The target is a leucine-rich repeat domain-containing protein from Nitrospinota, possibly a single domain of it.

Target sequence: MSKVEKMLKENISEDGTVLNLRDKFLGLRGTMELAEKPALATVKKLVLPGNQCADEGAEALANSPYLGNVEMLNLNHNDIGDDGAIAIANSDKLPNLTSLSMFGNVIGDEGAKALAESPNSKKYIKLDLYKNQISAVGNKYLTESEMLKNCEELEIYRD

The starting design is an 86-residue minibinder: MSSSSRRRIRFYDDNDPEEDEEYEKDYRQYLSLRSLQKEVFRAAEKGLSDEEVREFLERLQEEYKDVLRERGLNIEEIYENALGFD

Computed backbone of the complex, before any changes:
Amino acid sequence: MSKVEKMLKENISEDGTVLNLRDKFLGLRGTMELAEKPALATVKKLVLPGNQCADEGAEALANSPYLGNVEMLNLNHNDIGDDGAIAIANSDKLPNLTSLSMFGNVIGDEGAKALAESPNSKKYIKLDLYKNQISAVGNKYLTESEMLKNCEELEIYRD
Amino acid sequence: MSSSSRRRIRFYDDNDPEEDEEYEKDYRQYLSLRSLQKEVFRAAEKGLSDEEVREFLERLQEEYKDVLRERGLNIEEIYENALGFD
Repeated sequence: MSKVEKMLKENISEDGTVLNLRDKFLGLRGTMELAEKPALATVKKLVLPGNQCADEGAEALANSPYLGNVEMLNLNHNDIGDDGAIAIANSDKLPNLTSLSMFGNVIGDEGAKALAESPNSKKYIKLDLYKNQISAVGNKYLTESEMLKNCEELEIYRD
Repeated sequence: MSSSSRRRIRFYDDNDPEEDEEYEKDYRQYLSLRSLQKEVFRAAEKGLSDEEVREFLERLQEEYKDVLRERGLNIEEIYENALGFD
């Protein structure tokens, strides 16, 4: 049994709907391995803050065939930049995602634009991009977005 | 053009000062943990001897002792995780 499988079994809720791997130091490779685990298929709340997954880890999650039930994704503090944010924004593998938190990453205006313009963002009730690298240009994309009109909690940095 | 009256937009400068201080502390801790993670993964890639590992972990424990204590993190566990993901 791999380290990731053991960690998953030890940290998943009894009904399989909540997985909390806060501060497990997965790195990009641990996150890539996690993204391939079928046990994620029952997960509705996926909590991964502080794992340094980087853009490649975010891309692996965005391409995972097993995140179809995820409603809340917490990727706070993971060194994710524009490429990772774009991958999440444009994924067709996250059909139920309504709460996305990416607080404390390194997302810039291009990532913000992708999140603001993606049709997937019509589903977001919460989008947390606080403590990123988004300038007034990126903030304008987000605040003027028709795709984010249903977003009740939009957390951004004001330039 | 429609705008949602339910939409909440939070800007950095609009935050409660106490809330900002908590976020800043959390962010500084994660910058420190990012530095620690980079050292750990670099060491795991090198394939250190047992004695080199012991000296490495003793140094990291001392260098990062405040963030490790405050976050309740164990340096040996962090290193073992990195080996398992490497």

The site runs from the target's N-terminal helices and Phe25 loop, across loops bearing His77, Phe103 and Tyr130, to the strand around Leu154. All structures are computed, and each mutation's effect is inferred from a predicted interface rather than measured. Residues belong to the binder unless assigned to the target.

The first variant combines Leu33→Phe and Gln37→Tyr in helix 1. Both original residues rest against target Phe25, and Gln37 also meets target Gln52. Compared with the starting design, the pair produces looser predicted binding. No reliable bound arrangement emerges, so the new contacts are unknown. Two added rings may crowd target Phe25, but their effects cannot be separated.

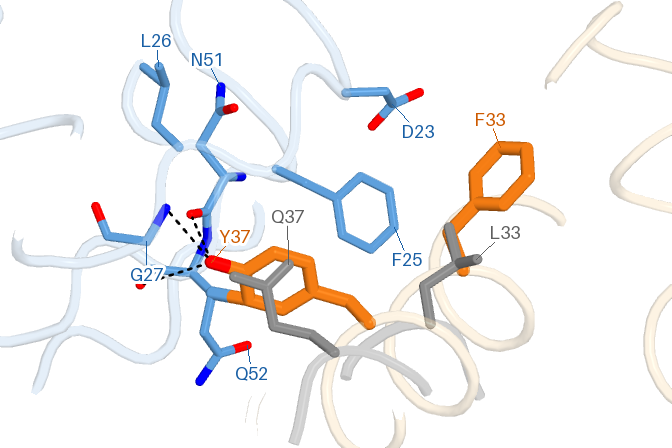
Leu33→Phe and Gln37→Tyr near target Phe25 and Gln52, with old side chains gray, new ones orange and target residues blue. The close-ups each come from a single predicted structure, whose polar contacts are dashed; the discussion ignores those that don't recur across predictions.

Ser4→Tyr and Tyr12→Leu alter two loop positions. Ser4 has no consistent partner, while Tyr12 lies against target Tyr130. This variant is predicted to bind about as strongly as the starting design. Neither new residue holds a lasting contact, suggesting that the ring at position 12 is dispensable. The mutations are not kept.

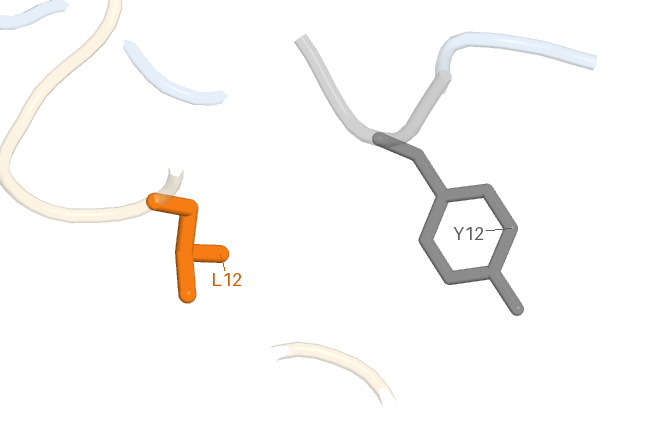
Tyr12→Leu, with the old binder overlaid on the new pose and no target residue close enough to draw.

Glu24→Tyr and Tyr30→Glu both fall in helix 1. Glu24 forms a salt bridge with target Lys131. Tyr30 hydrogen-bonds to target Arg22 and Asp23 and packs against target Asp23, Gly50 and His77. Modelled binding moves downward, and both mutations are dropped. The binder's placement becomes uncertain. Losing the salt bridge, or replacing a well-packed ring with an acid near target Asp23, could be responsible.

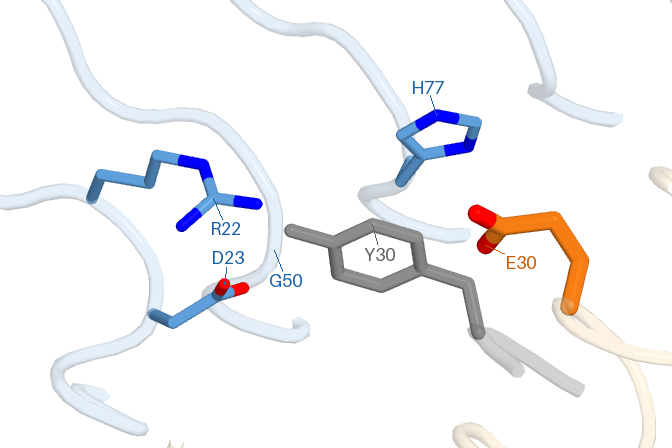
Tyr30→Glu beside target Arg22, Asp23, Gly50 and His77.

Tyr30→Met replaces the same ring, and Leu33→Arg replaces the leucine against target Phe25. In predicted binding, the variant underperforms the starting design and is discarded. The model again finds no dependable complex. Methionine lacks tyrosine's flat face and hydroxyl, while arginine brings charge to a nonpolar contact, so either could contribute.

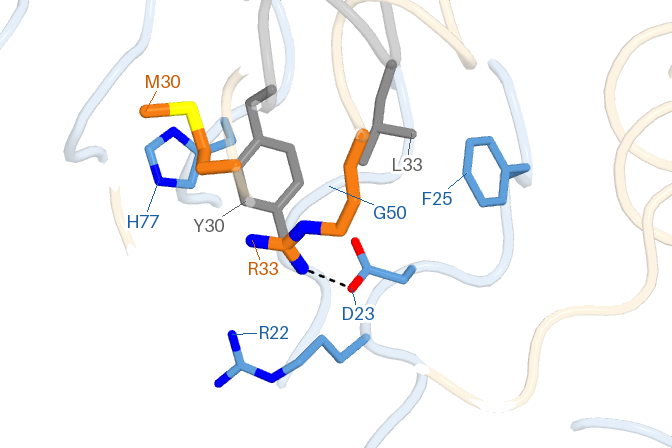
Tyr30→Met and Leu33→Arg near target Asp23, Phe25 and His77.

The next variant pairs Tyr30→Leu with Ile78→Met in helix 3, where the isoleucine touches target Phe25. Together they produce looser predicted binding and are not retained. The docking is too uncertain to assign contacts. Glutamate, methionine and leucine at position 30 all accompany a decline, which suggests that the tyrosine matters, although it is never changed alone.

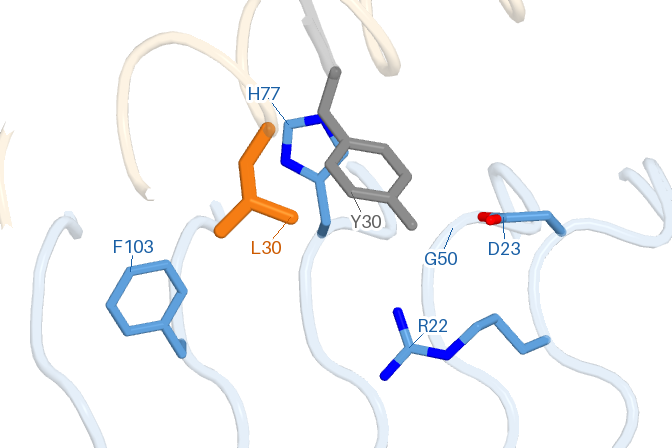
Tyr30→Leu among target Arg22, Asp23, Gly50, His77 and Phe103.

Leu33→Arg on its own changes the side chain that meets target Phe25. The variant appears, by prediction, to bind less strongly than the starting design, which remains the best design so far. This single mutation is enough to leave the complex unresolved. A long, charged side chain probably fits poorly where a compact hydrophobic one sat.

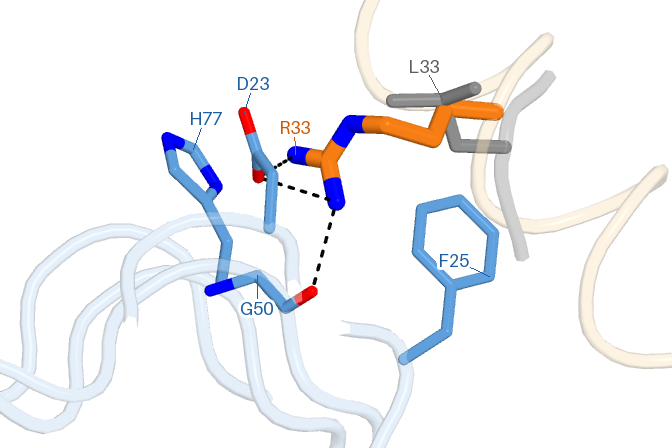
Leu33→Arg near target Asp23, Phe25, Gly50 and His77.

Met1→Ser changes a terminal residue with no regular partner, and Phe11→Pro replaces a ring lying against target Ile156 and Arg158. Per the model, binding moves neither up nor down, and neither mutation is adopted. Both new residues lack persistent contacts. The backbone pairing of Arg8 and Arg10 with the target's strand may suffice to hold this end.

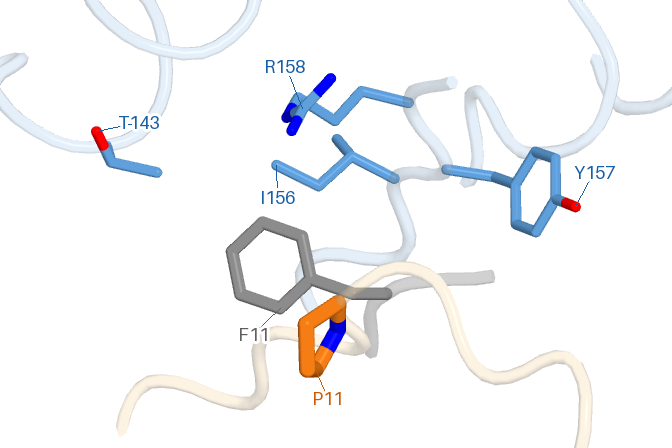
Phe11→Pro near target Thr143, Ile156, Tyr157 and Arg158.

Phe11→Leu changes that ring again, alongside Asp14→Glu, where the aspartate forms a salt bridge with target Arg158. Predicted binding parallels the starting design, which is retained. Neither replacement engages the target consistently, so the original contacts of this loop seem to contribute little.

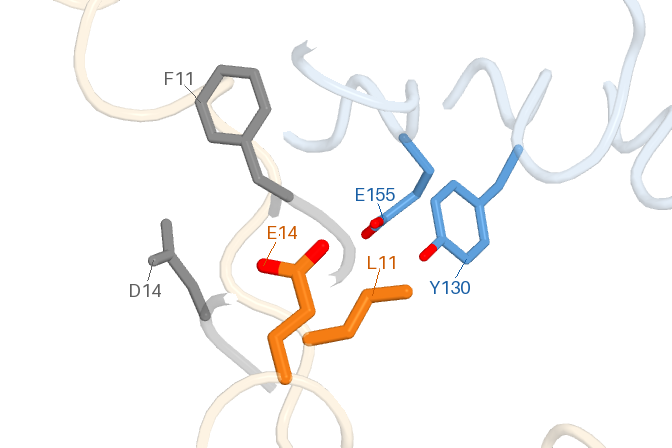
Phe11→Leu and Asp14→Glu with target Tyr130 and Glu155, the old binder overlaid on the new pose.

Gln37→Glu puts a charge on the residue touching target Phe25 and Gln52. It produces equivalent predicted binding and is not carried forward. Glutamate keeps both contacts, probably because it has nearly the same shape as glutamine. Elsewhere, Glu77 gains a salt bridge with target Lys24, and Arg7 stops packing against target Thr143.

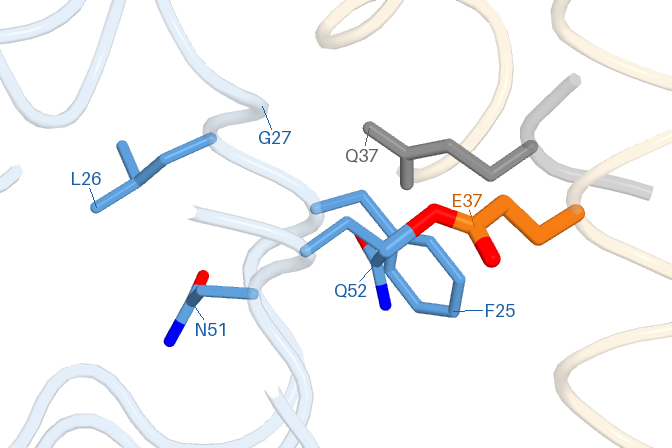
Gln37→Glu beside target Phe25, Asn51 and Gln52.

Asn15→Leu alters a loop residue without a stable contact, and Tyr23→Lys replaces a helix 1 ring resting on target Phe103. The variant is predicted to bind more strongly than the starting design and becomes the best design so far. Leu15 now meets target Tyr130. Lys23 lies along target Phe103 and Tyr130 and forms salt bridges with target Asp128 and Glu155. Lysine plausibly suits this spot because its hydrocarbon stem can cover the rings while its charged tip reaches the acids. Tyr27 also gains contact with target Gly104, while Glu19 comes near the like-charged target Glu155. Neither mutation is tested alone, so the gain belongs to the pair.

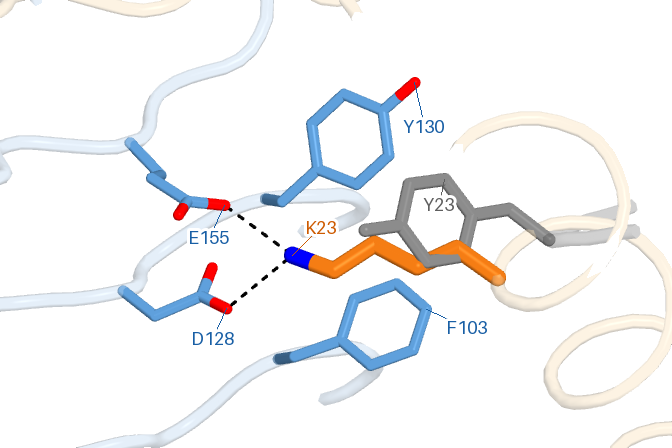
Tyr23→Lys among target Phe103, Asp128, Tyr130 and Glu155.

Tyr27→Leu and Arg34→Lys are both in helix 1, where Tyr27 packs against target Gly104 and Lys131, and Arg34 forms a salt bridge with target Asp79. Relative to the best design so far, computed binding moves downward, and the pair is dropped. Lys34 preserves the salt bridge, but Leu27 touches only target Lys131. Tyr12 and Leu73 also lose their packing against target Tyr130 and Asp23, respectively. Reduced surface coverage is a plausible cause, though it cannot be assigned to one mutation.

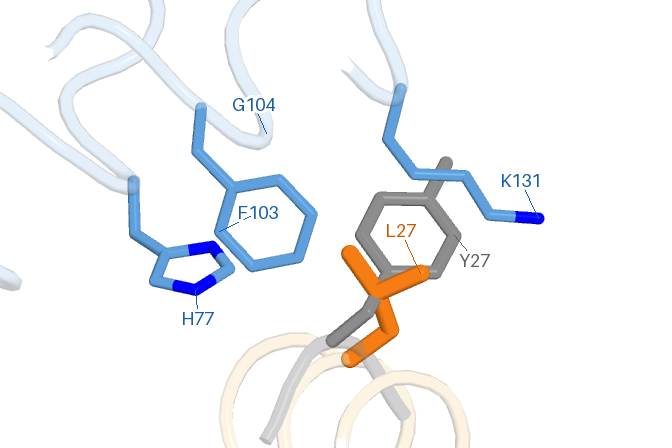
Tyr27→Leu near target His77, Phe103, Gly104 and Lys131.

Tyr12→Phe removes the hydroxyl from a ring that now touches target Tyr130 and Tyr157. Its predicted binding parallels the best design so far, and tyrosine stays. Phe12 keeps only the contact with target Tyr157, suggesting that the hydroxyl and the ring's exact placement matter little.

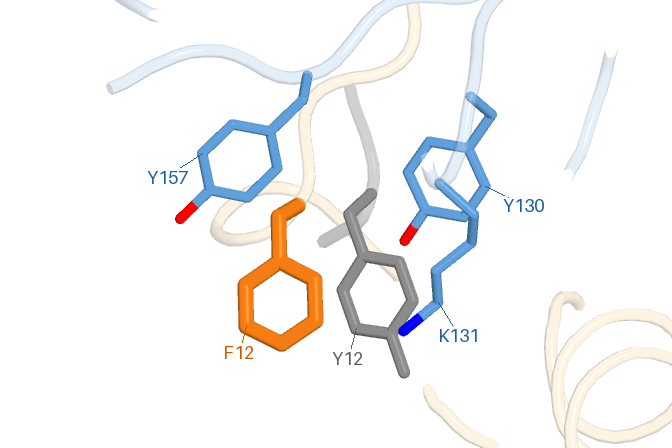
Tyr12→Phe near target Tyr130, Lys131 and Tyr157.

Arg7→Glu reverses the charge of a residue that hydrogen-bonds to the backbone of target Leu142, Thr143 and Leu148 and packs nearby. It comes with Asp86→Ser, at a terminus with no fixed partner. The pair produces equivalent modelled binding and is not kept. Glu7 only grazes target Glu152, and Arg8 loses a backbone hydrogen bond to that residue and a salt bridge with target Glu153. Ser86 gains a backbone hydrogen bond to target Arg29. The contacts do not clearly explain why so many losses are tolerated.

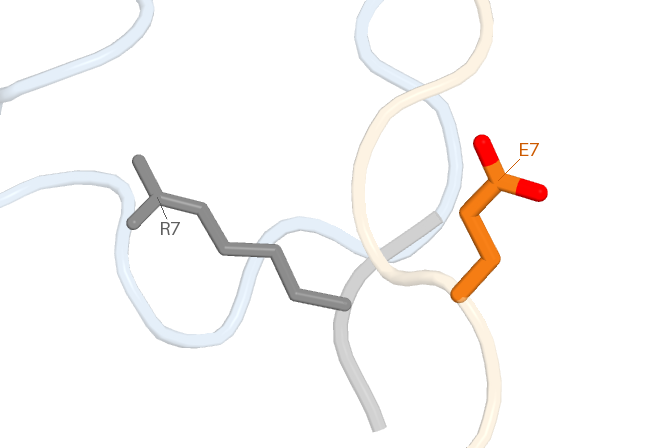
Arg7→Glu, with the old binder overlaid on the new pose and no target residue within drawing range.

Tyr12→Phe, at the ring against target Tyr130 and Tyr157, is next combined with Arg34→His, at the salt bridge to target Asp79. The variant is expected to bind about as strongly as the best design so far, which stands. Phe12 touches target Tyr130, and His34 hydrogen-bonds to target Asp79. A polar partner for this aspartate may be enough without a full positive charge.

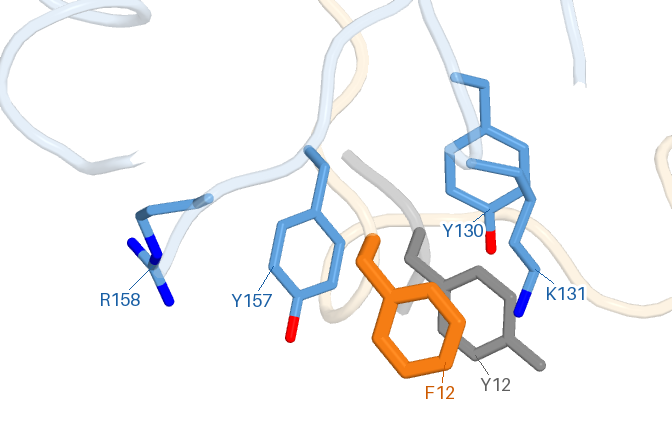
Tyr12→Phe near target Tyr130, Lys131, Tyr157 and Arg158.

Gly84→Tyr adds a side chain in helix 3, where glycine only brushes target Lys3. Predicted binding moves upward, and this becomes the best design so far. Tyr84 packs against that lysine, and Asp86 gains a backbone hydrogen bond to target Arg29, while Glu80 loses one to target Lys3. The ring probably covers the lysine's nonpolar stem, and replacing glycine may also steady the helix. As the only change, this mutation accounts for the improvement.

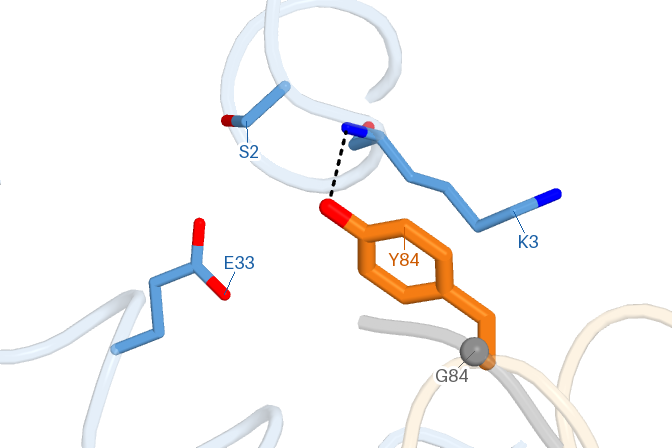
Gly84→Tyr beside target Ser2, Lys3 and Glu33.

Tyr12→Phe is then made in this background, where the tyrosine rests on target Tyr130. Modelled binding parallels the best design so far, so the mutation is not adopted. Phe12 keeps the contact, again suggesting that the hydroxyl is unnecessary. Tyr30 also picks up a hydrogen bond and packing with target Asp23, with no evident benefit.

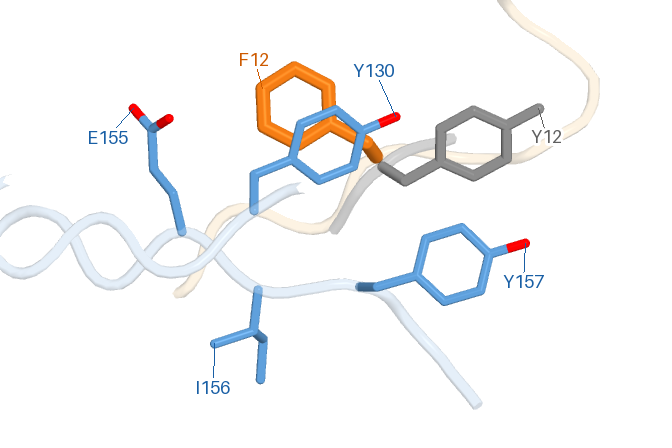
Tyr12→Phe near target Tyr130, Glu155, Ile156 and Tyr157.

Phe11→Leu, at the ring against target Ile156 and Arg158, is paired with Ala82→Val in helix 3, where alanine makes no sustained contact. Compared with the best design so far, they produce tighter predicted binding, and both are kept. Leu11 retains contact with target Ile156, and Val82 reaches target Phe25. In helix 1, Asp26 gains a salt bridge with target Arg22 and contact with target Phe103, Tyr27 meets target His77, and Gln37 loses its packing on target Gln52. Fuller hydrophobic coverage of target Phe25 is a plausible explanation, particularly as Phe11→Leu appeared in an earlier neutral pair, but valine's effect is not isolated.

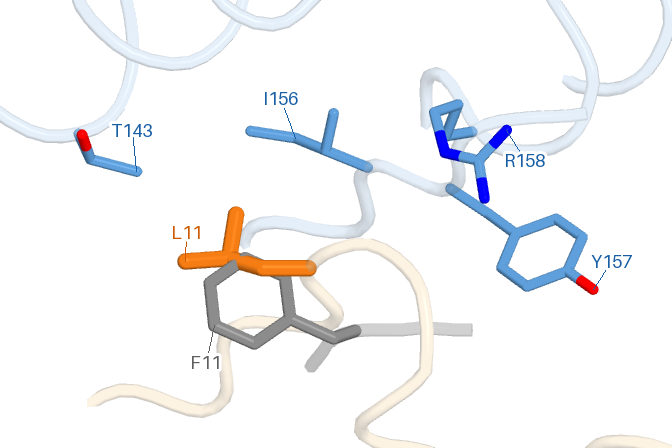
Phe11→Leu near target Thr143, Ile156, Tyr157 and Arg158.

This variant is the best overall, carrying Phe11→Leu, Asn15→Leu, Tyr23→Lys, Ala82→Val and Gly84→Tyr. Its predicted binding is far better than that of the starting design, and its interface is modelled with confidence.

Final sequence: MSSSSRRRIRLYDDLDPEEDEEKEKDYRQYLSLRSLQKEVFRAAEKGLSDEEVREFLERLQEEYKDVLRERGLNIEEIYENVLYFD

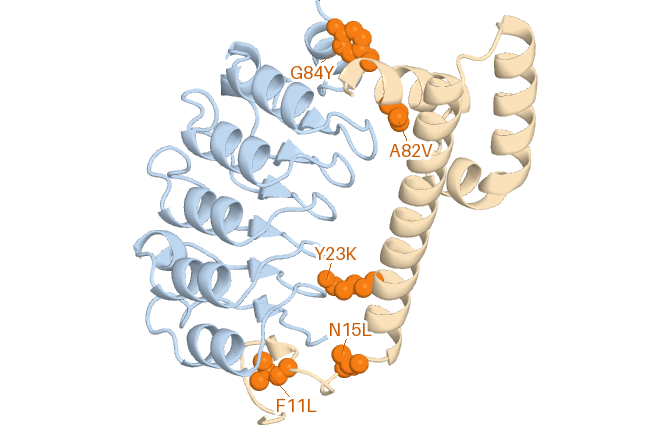
The final complex, with the target pale blue, the binder pale orange and side chains that differ from the start as orange spheres.

The predictions favor a binder that spans the whole site. Around target Phe25, they favor aliphatic side chains at positions 78 and 82, supported by glutamine or glutamate at 37 and by Leu33, which settles against target Asp23 in the final model. Aromatic residues at 84 and 85 cover the target's N-terminal helix. In the middle, they favor tyrosines at 27 and 30 against target His77, lysine at 23 reaching target Asp128 and Glu155, and a hydrogen-bond donor at 34 for target Asp79. Asp26 and Glu24 complement target Arg22 and Lys131, although neither is tested alone. At the far end, Arg8 and Arg10 pair through their backbones with the target's strand, and Leu15 adds nonpolar contact, while positions 7, 11, 12 and 14 tolerate substitution. The clearest change to avoid is arginine at 33. On evidence from paired mutations, the predictions also disfavor adding rings at both 33 and 37 and giving up the tyrosine at 27 or 30.